# Antibody Fv design against TonB

The target was the energy transducer TonB from Ferrovum sp.

Target sequence: MAHGLVQDPWAGKRVCTLDSGTREGEWQAYEESFTTKVAEVGGVNYPPPEQGQPLSGRVGVETVLNADGTVASVDIRRTSGHAALDQAALRIVRMAAPFQPFTATMRSQTDLIRITRTFNFVRAGEPLRSQ

Starting Fv, numbered sequentially along its heavy (HC) and light (LC) chains: VH: DVQLQESGPSLVKPSQTLSLTCSVTGDSKRILLYSWIRKFPGNRLEYMGYVTKRGVTFYNPSLKSRISITRDTSKNQYYLDLNSVTTEDTATYYCANFLLIYWGQGTLVTVSA VL: DIVLTQSPATLSVTPGNSVSLSCRASQSVEGMLHWYQQKSHESPRLLIKAASTRESGIPSRFSGSGSGTDFTLSINSVETEDFGMYFCQQSYGNGYTFGGGTKLEIK

Here is the predicted structure of the unmutated complex.
Amino acid sequence: MAHGLVQDPWAGKRVCTLDSGTREGEWQAYEESFTTKVAEVGGVNYPPPEQGQPLSGRVGVETVLNADGTVASVDIRRTSGHAALDQAALRIVRMAAPFQPFTATMRSQTDLIRITRTFNFVRAGEPLRSQ
Amino acid sequence: DVQLQESGPSLVKPSQTLSLTCSVTGDSKRILLYSWIRKFPGNRLEYMGYVTKRGVTFYNPSLKSRISITRDTSKNQYYLDLNSVTTEDTATYYCANFLLIYWGQGTLVTVSA
Amino acid sequence: DIVLTQSPATLSVTPGNSVSLSCRASQSVEGMLHWYQQKSHESPRLLIKAASTRESGIPSRFSGSGSGTDFTLSINSVETEDFGMYFCQQSYGNGYTFGGGTKLEIK
Repeated sequence: MAHGLVQDPWAGKRVCTLDSGTREGEWQAYEESFTTKVAEVGGVNYPPPEQGQPLSGRVGVETVLNADGTVASVDIRRTSGHAALDQAALRIVRMAAPFQPFTATMRSQTDLIRITRTFNFVRAGEPLRSQ
Repeated sequence: DVQLQESGPSLVKPSQTLSLTCSVTGDSKRILLYSWIRKFPGNRLEYMGYVTKRGVTFYNPSLKSRISITRDTSKNQYYLDLNSVTTEDTATYYCANFLLIYWGQGTLVTVSA
Repeated sequence: DIVLTQSPATLSVTPGNSVSLSCRASQSVEGMLHWYQQKSHESPRLLIKAASTRESGIPSRFSGSGSGTDFTLSINSVETEDFGMYFCQQSYGNGYTFGGGTKLEIK
């Protein structure tokens, strides 16, 4: 029943999607706090080499956050082609909890925040970049 | 490698502000968030909060009315202020990175009259 | 808050024997459960991250297992340097919380 039935886990909730470059003030600061935590966590949780070969790649990750800063969901939206990197990206977001709670102004405007970032796995031991 | 070192008074009177410094030396460029943790008598550990190098903070809700965590990135120092202390704040205080991998040695702070 | 309950509170063991330490969470933390060792007069030391991943430099006699609410730290062939406190810590929910600890002592 593709046309008549869609399960939307966020139905009835307000969702604010943060895109880089289009937000100012506290929304920009919130996204920045998210990427800072992910950067540090990713730098120390880089997956080990496979059969002596360092892994690298780009992973598209969607994170949905509750007002209290907890993770409502984290999903792969673009695979790196390496299961270990994809799983590491999900683990990194989970390990970066707790994220910032919403401000009072943000809570008045949204129930959830959606952040989609590309994690760029280049080198272990440095902060993980995302864009 | 990175080294973290706590410093500050070992004795604080009730109702005063407990102020501690975390000094960071060595290769710290991969650390973007610094945390404070305390261990009470009886081995109970409590996560207190963090500050990023850009000054963004997170505070344990149980402490949020009393705690302030700040930084001076030019000195690579991170500060804990805990207001209105009581004897129940007697603990060993640690600084660490966000993931609690790199820890300072800890400093015992006793709160008594 | 997510409460972590560690058992037993104290575990007496003869060196050379193997032991298991339990950590139970009041709600699912998925795989976001970490194990620390703290010896007398030392800072906590990370042993196992994300339930089962051994931190670099940790001896292979340490292993972790579990997911959701029930987690186990296993130490095969306990050595004299292993005596001390062991804590679990979750990073899944609001703020980190720690278990109350298990003291590993010589029998």

All structures and effects on binding reported here came from computation, with none measured in an experiment.

## Trial 1

HC Leu32 to Tyr, HC Leu33 to Arg and LC Asn94 to Glu together underperformed the starting design in silico. The leucines had rested against the target helix bearing Thr36 and Glu40, and LC Asn94 against target Thr70. The variant could not be placed reliably, but an arginine beside target Lys37 may have been unfavorable.

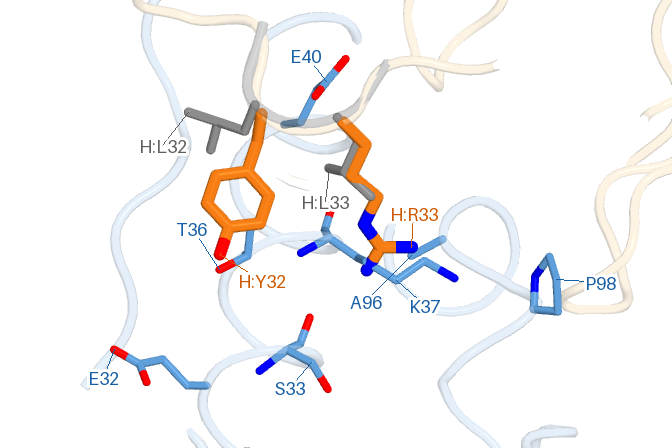
HC Leu32 to Tyr and Leu33 to Arg, overlaid on the earlier pose near target Thr36, Lys37 and Glu40, with old side chains gray, new ones orange and target residues blue. The close-ups each come from a single predicted structure, whose polar contacts are dashed; a bond that most other predictions lack is treated as absent in the text.

## Trial 2

HC Arg54 to Gly with LC Gly93 to Ser was predicted to boost binding greatly, and the pair became part of the incumbent. Gly54 gave up the arginine's salt bridge to target Glu32, while Ser93, like the glycine before it, only grazed target Pro98. Neighboring LC Asn94 gained a hydrogen bond to the target Phe99 backbone, so the loop may have settled better. The salt bridge appeared dispensable.

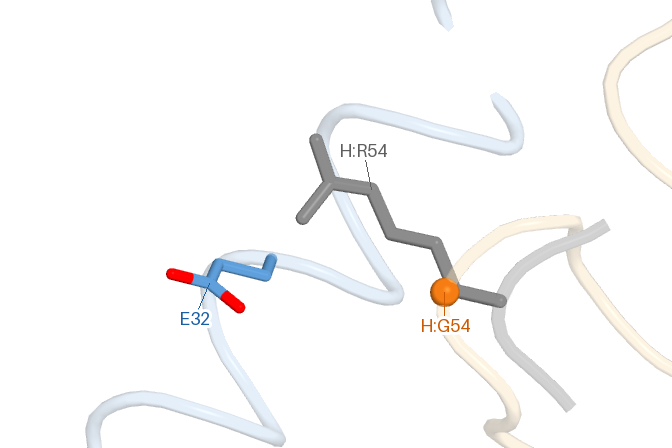
HC Arg54 to Gly, with target Glu32.

## Trial 3

With HC Asn97 to Ser, HC Phe98 to Leu, LC Ser91 to Leu and LC Asn94 to Gly, computed binding went down sharply. Ser97 lost the hydrogen bond to target Glu40, and Gly94 lost those to the backbone of target Asp68 and Phe99. These losses probably outweighed a new bond from the Leu98 backbone to Glu40. Leu91 remained at the edge of contact.

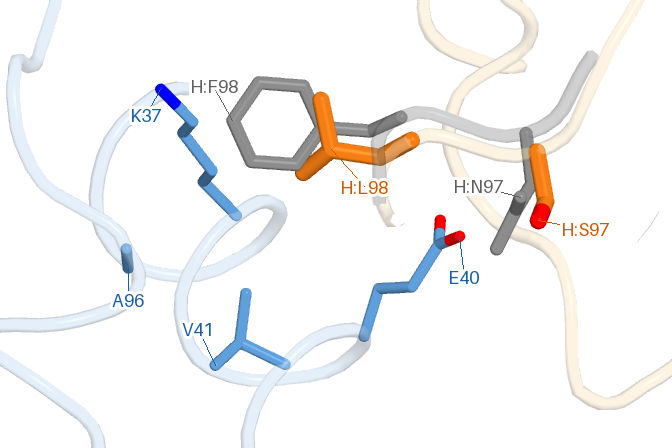
HC Phe98 to Leu and Asn97 to Ser, with target Lys37, Glu40, Val41 and Ala96.

## Trial 4

HC Phe58 to Tyr plus LC Gly31 to Asp scored far below the incumbent. Asp31 formed a salt bridge with target Arg94, and Tyr58 only brushed target Gln100. Meanwhile, LC Met32 moved from target Met95 to Arg94, and LC Lys49 lost its bond to the target Val44 backbone. The contacts did not clearly explain so large a drop.

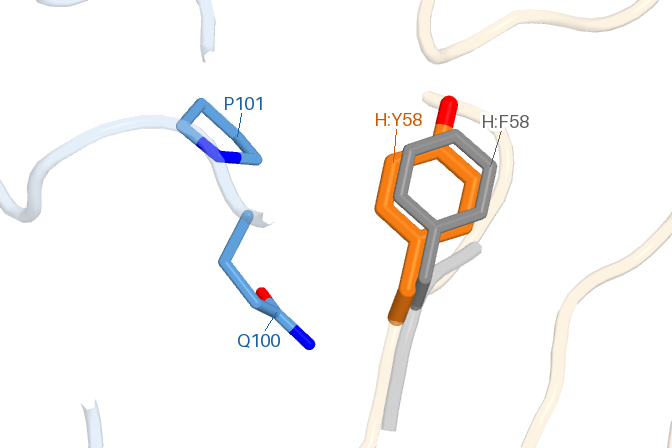
HC Phe58 to Tyr, with target Gln100 and Pro101.

## Trial 5

After HC Leu32 to Tyr and HC Thr52 to Gly, the modelled interaction got much weaker. Both original residues had touched target Thr36, and Leu32 had also reached Ala39 and Pro127. The new binding geometry was uncertain, though tyrosine may have crowded the site while glycine removed a supporting side chain.

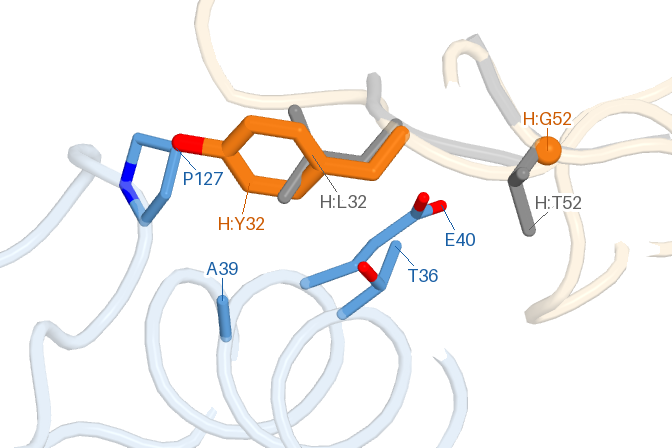
HC Leu32 to Tyr and Thr52 to Gly, overlaid on the earlier pose near target Thr36, Ala39 and Pro127.

## Trial 6

HC Phe98 to Tyr and LC Ser93 to Lys were predicted to diminish binding severely. Phe98 had lain against target Lys37, whereas Ser93 had made little contact. No dependable model of the complex emerged. An added hydroxyl near target Val41 and Ala96 could have been costly, but the lysine's effect could not be separated from it.

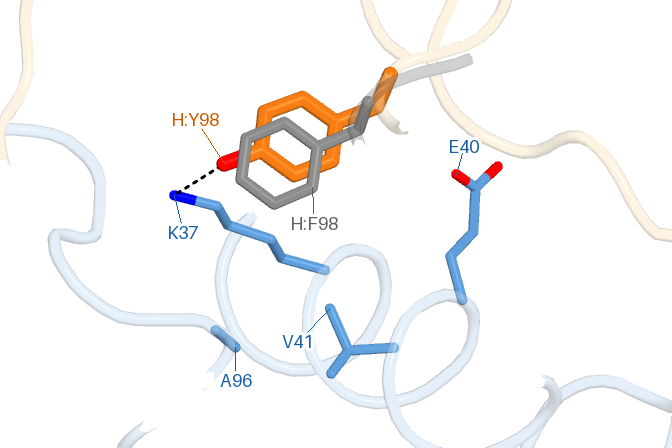
HC Phe98 to Tyr, with target Lys37, Glu40, Val41 and Ala96.

## Trial 7

A variant with HC Arg30 to Phe, HC Tyr50 to Trp, HC Phe98 to Asn and LC Tyr96 to Trp underperformed badly in silico. HC Tyr50 had hydrogen-bonded to target Gln100, HC Phe98 and LC Tyr96 had engaged target Lys37, and HC Arg30 had been peripheral. Its placement was unresolved, but tryptophans lack the hydroxyls of the tyrosines, and asparagine offers little nonpolar surface.

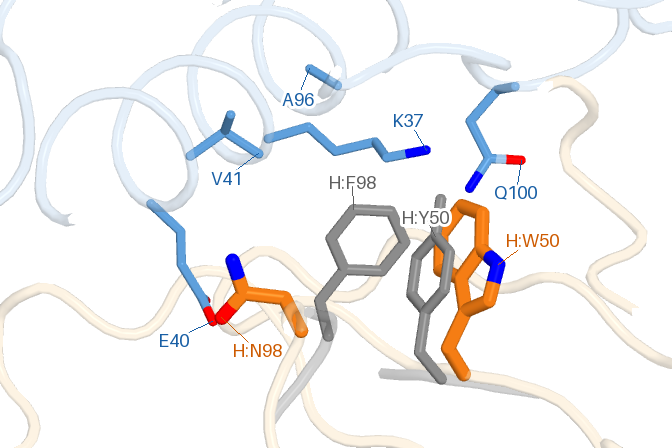
HC Phe98 to Asn and Tyr50 to Trp, overlaid on the earlier pose near target Lys37 and Gln100.

## Trial 8

Computed binding went down steeply with HC Leu32 to Glu and LC Asn94 to Ser, and the docking was unreliable. Glutamate would put a negative charge near target Glu40, where leucine had made nonpolar contacts. Serine may have been too short to keep the asparagine's bonds to target Asp68 and Phe99.

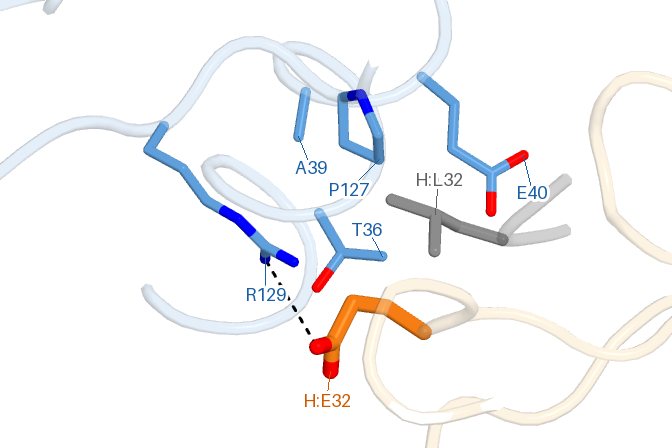
HC Leu32 to Glu, with target Thr36, Ala39, Glu40 and Pro127.

## Trial 9

HC Leu32 to Ala, HC Leu33 to Asp and HC Phe58 to Tyr scored far below the incumbent. The leucines had covered target Thr36, Lys37 and Ala39, with their backbones bonded to Glu40, while Phe58 had made only slight contact. The model gave no trustworthy arrangement, but lost nonpolar surface and an acid near Glu40 were plausible causes.

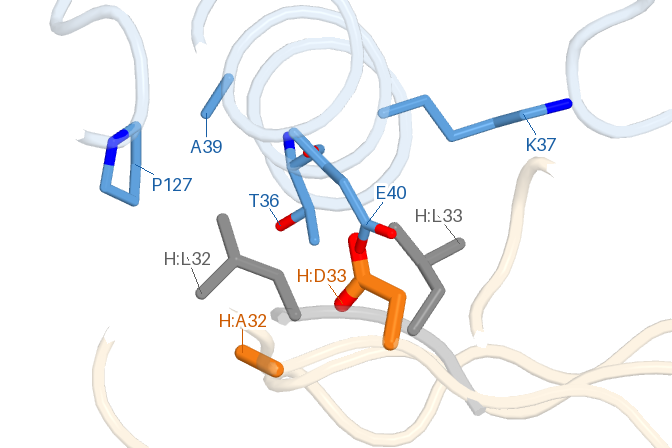
HC Leu33 to Asp and Leu32 to Ala, overlaid on the earlier pose near target Thr36, Lys37 and Glu40.

## Trial 10

LC Ala50 to Glu, LC Ser91 to Asp and LC Ser93 to Tyr made the modelled interaction much weaker. The small original residues had only skimmed target Met95, Ala97 and Pro98. The variant's position was in doubt, though two acids beside this nonpolar stretch may have been hard to accommodate.

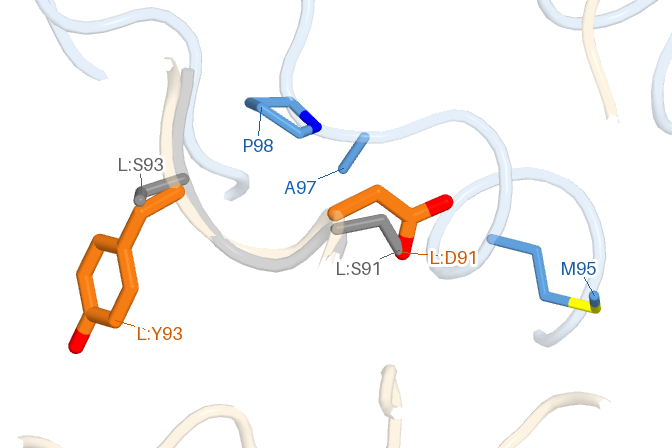
LC Ser91 to Asp and Ser93 to Tyr, overlaid on the earlier pose near target Met95, Ala97 and Pro98.

## Trial 11

HC Ile31 to His with LC Ser93 to Tyr was predicted to diminish binding. Both replaced marginal contacts: His31 hydrogen-bonded to target Glu40, and Tyr93 leaned on target Thr70. However, HC Asn97 lost its own bond to Glu40, suggesting that the histidine had merely displaced an existing partner.

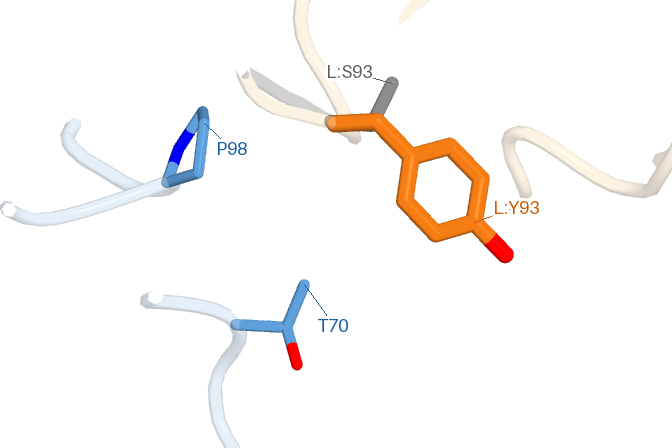
LC Ser93 to Tyr, with target Thr70 and Pro98.

## Trial 12

For HC Leu33 to Ile, HC Tyr50 to Leu and LC Lys49 to Arg, computed binding fell a long way. Ile33 kept its backbone bond to target Glu40 but no longer nestled against that residue. Leu50 lost the bond to target Gln100, and LC Asn94 let go of target Asp68. A new bond from Arg49 to target Asn45 and contact between HC Leu99 and target Val44 apparently did not compensate.

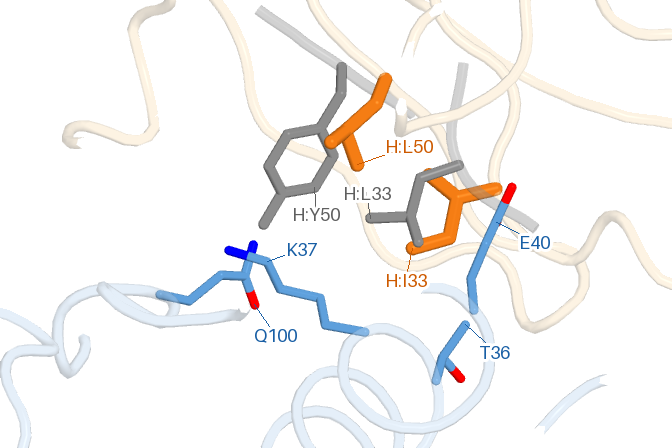
HC Leu33 to Ile and Tyr50 to Leu, with target Thr36, Lys37, Glu40 and Gln100.

## Trial 13

HC Ile31 to Asn and HC Tyr50 to Asp underperformed the incumbent in silico by a wide margin, leaving the binding mode uncertain. Ile31 had scarcely met target Glu40. Aspartate was probably too short to replace the tyrosine's hydrogen bond to target Gln100.

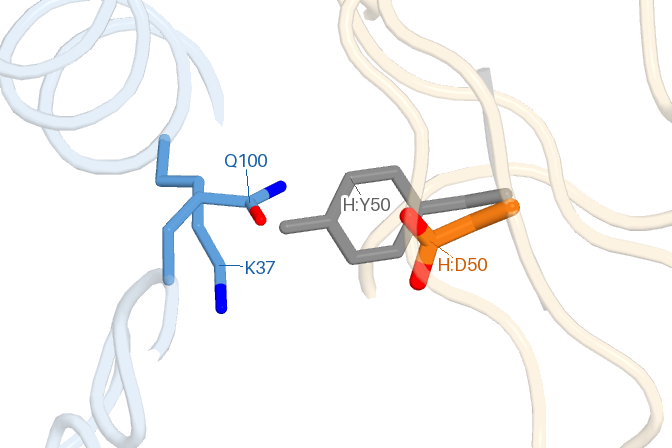
HC Tyr50 to Asp, overlaid on the earlier pose near target Lys37 and Gln100.

## Trial 14

LC Gly31 to Asp, Met32 to Leu, Thr53 to Glu and Tyr96 to Ile scored above the incumbent, and all were carried forward. From positions without stable contacts, Asp31 and Glu53 formed salt bridges to target Arg94 and Arg91, respectively. Leu32 kept the contact with target Met95. Ile96 stayed against target Pro98 but gave up the bond to Lys37, which HC Tyr50 took over. HC Phe98 gained contact with target Ala96, while LC Lys49 lost its bond to Val44.

Charge pairing with the arginines probably helped, although Asp31 had made the same bridge in trial 4 without rescuing that variant.

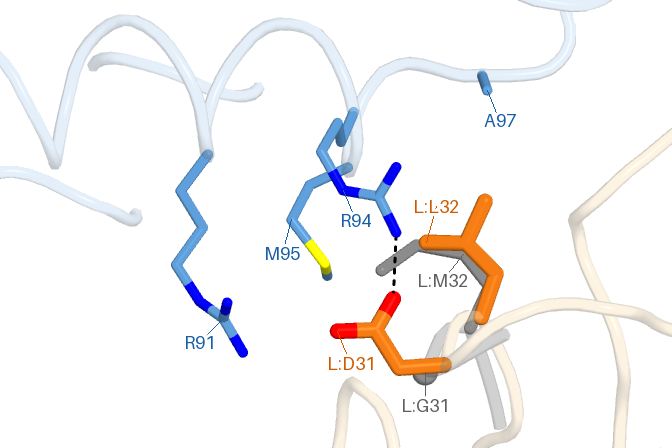
LC Met32 to Leu and Gly31 to Asp, with target Arg91, Arg94 and Met95.

## Trial 15

The modelled interaction got far weaker with HC Lys29 to Gln, HC Leu32 to Met, LC Glu30 to Ala and LC Asp31 to Leu. No reliable complex was obtained. Both LC acids had formed salt bridges with target Arg94, making their removal a likely cost. The contact of HC Leu32 with the target helix may also have suffered, while HC Lys29 had only grazed target Pro127.

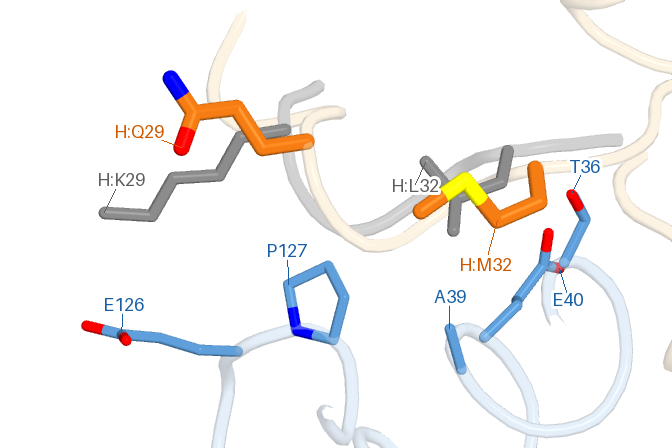
HC Leu32 to Met and Lys29 to Gln, overlaid on the earlier pose near target Thr36, Glu40 and Pro127.

## Trial 16

LC Glu53 to Asp, Ser91 to Lys and Ile96 to Met outperformed the incumbent in silico and were all kept. The shorter Asp53 retained the salt bridge to target Arg91 and now also sat snugly against it. Lys91 reached target Pro98, which serine had hardly met, and Met96 maintained contact with that proline. HC Arg30 engaged target Gly125 and HC Ile101 met Val44, although HC Phe98 left Val41. A closer overall fit may have explained the gain.

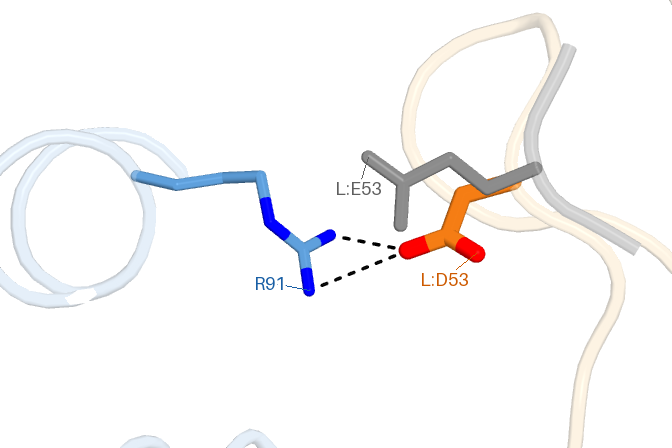
LC Glu53 to Asp, with target Arg91.

## Trial 17

HC Asn97 to Asp, LC Lys49 to Asp and LC Asn94 to Tyr sent computed binding down. Asp97 replaced a hydrogen bond to target Glu40 with a probably repulsive pairing of like charges. Asp49 traded contacts with target Asn45 and Met95 for a salt bridge to Arg91. Tyr94 lay against target Pro101 but lost the bond to Asp68, and neither it nor LC Lys91 still rested on Pro98.

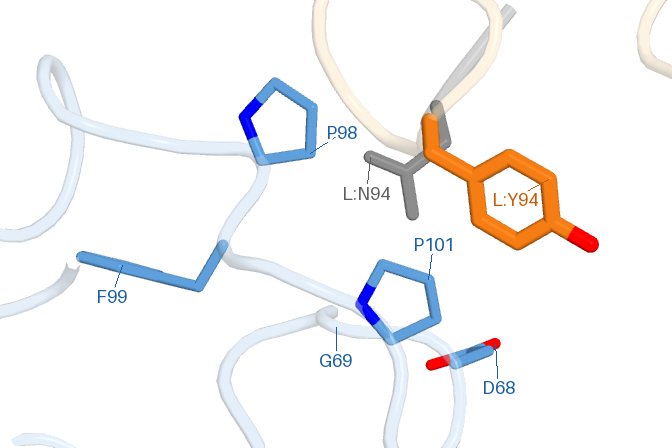
LC Asn94 to Tyr, with target Asp68, Pro98 and Pro101.

## Final design

The best design came from trial 16 and scored far above the start, with a confidently predicted interface. It carried HC Gly54 and LC Asp31, Leu32, Asp53, Lys91, Ser93 and Met96.

Final sequences: VH: DVQLQESGPSLVKPSQTLSLTCSVTGDSKRILLYSWIRKFPGNRLEYMGYVTKGGVTFYNPSLKSRISITRDTSKNQYYLDLNSVTTEDTATYYCANFLLIYWGQGTLVTVSA VL: DIVLTQSPATLSVTPGNSVSLSCRASQSVEDLLHWYQQKSHESPRLLIKAASDRESGIPSRFSGSGSGTDFTLSINSVETEDFGMYFCQQKYSNGMTFGGGTKLEIK

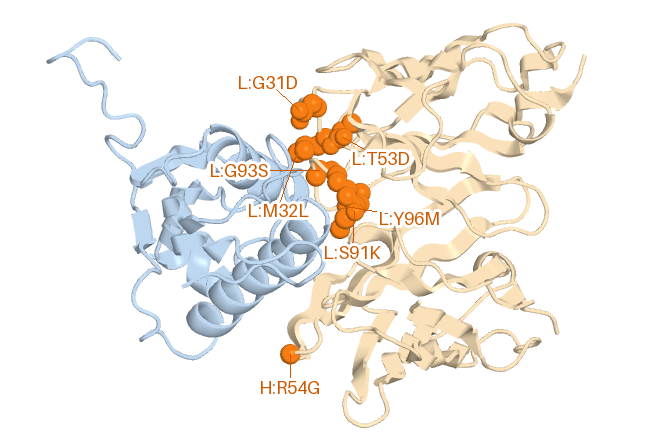
The final complex, with the target pale blue, the binder pale orange and side chains that differ from the start as orange spheres.

## What the predictions favored

Because changes came in groups, preferences at individual positions remained inferences.

Along the target helix from Thr36 to Val44, the predictions favored nonpolar side chains at HC Leu32, Leu33, Phe98, Leu99 and Ile101. Target Glu40 took hydrogen bonds from the HC backbone and from neutral HC Asn97, while HC Tyr50 spanned target Lys37 and Gln100.

On the LC, the models favored acids at positions 31 and 53, facing target Arg94 and Arg91. Target Pro98 suited the long, flexible side chains of LC Lys91 and Met96, with LC Asn94 bonding to the target Asp68 backbone.

The predictions argued against acids near target Glu40 and against replacing HC Leu32, Leu33, Tyr50, Asn97, Phe98 or LC Asn94, since every variant that did so scored lower. They also discouraged adding a salt bridge or hydrogen bond at the expense of these established contacts.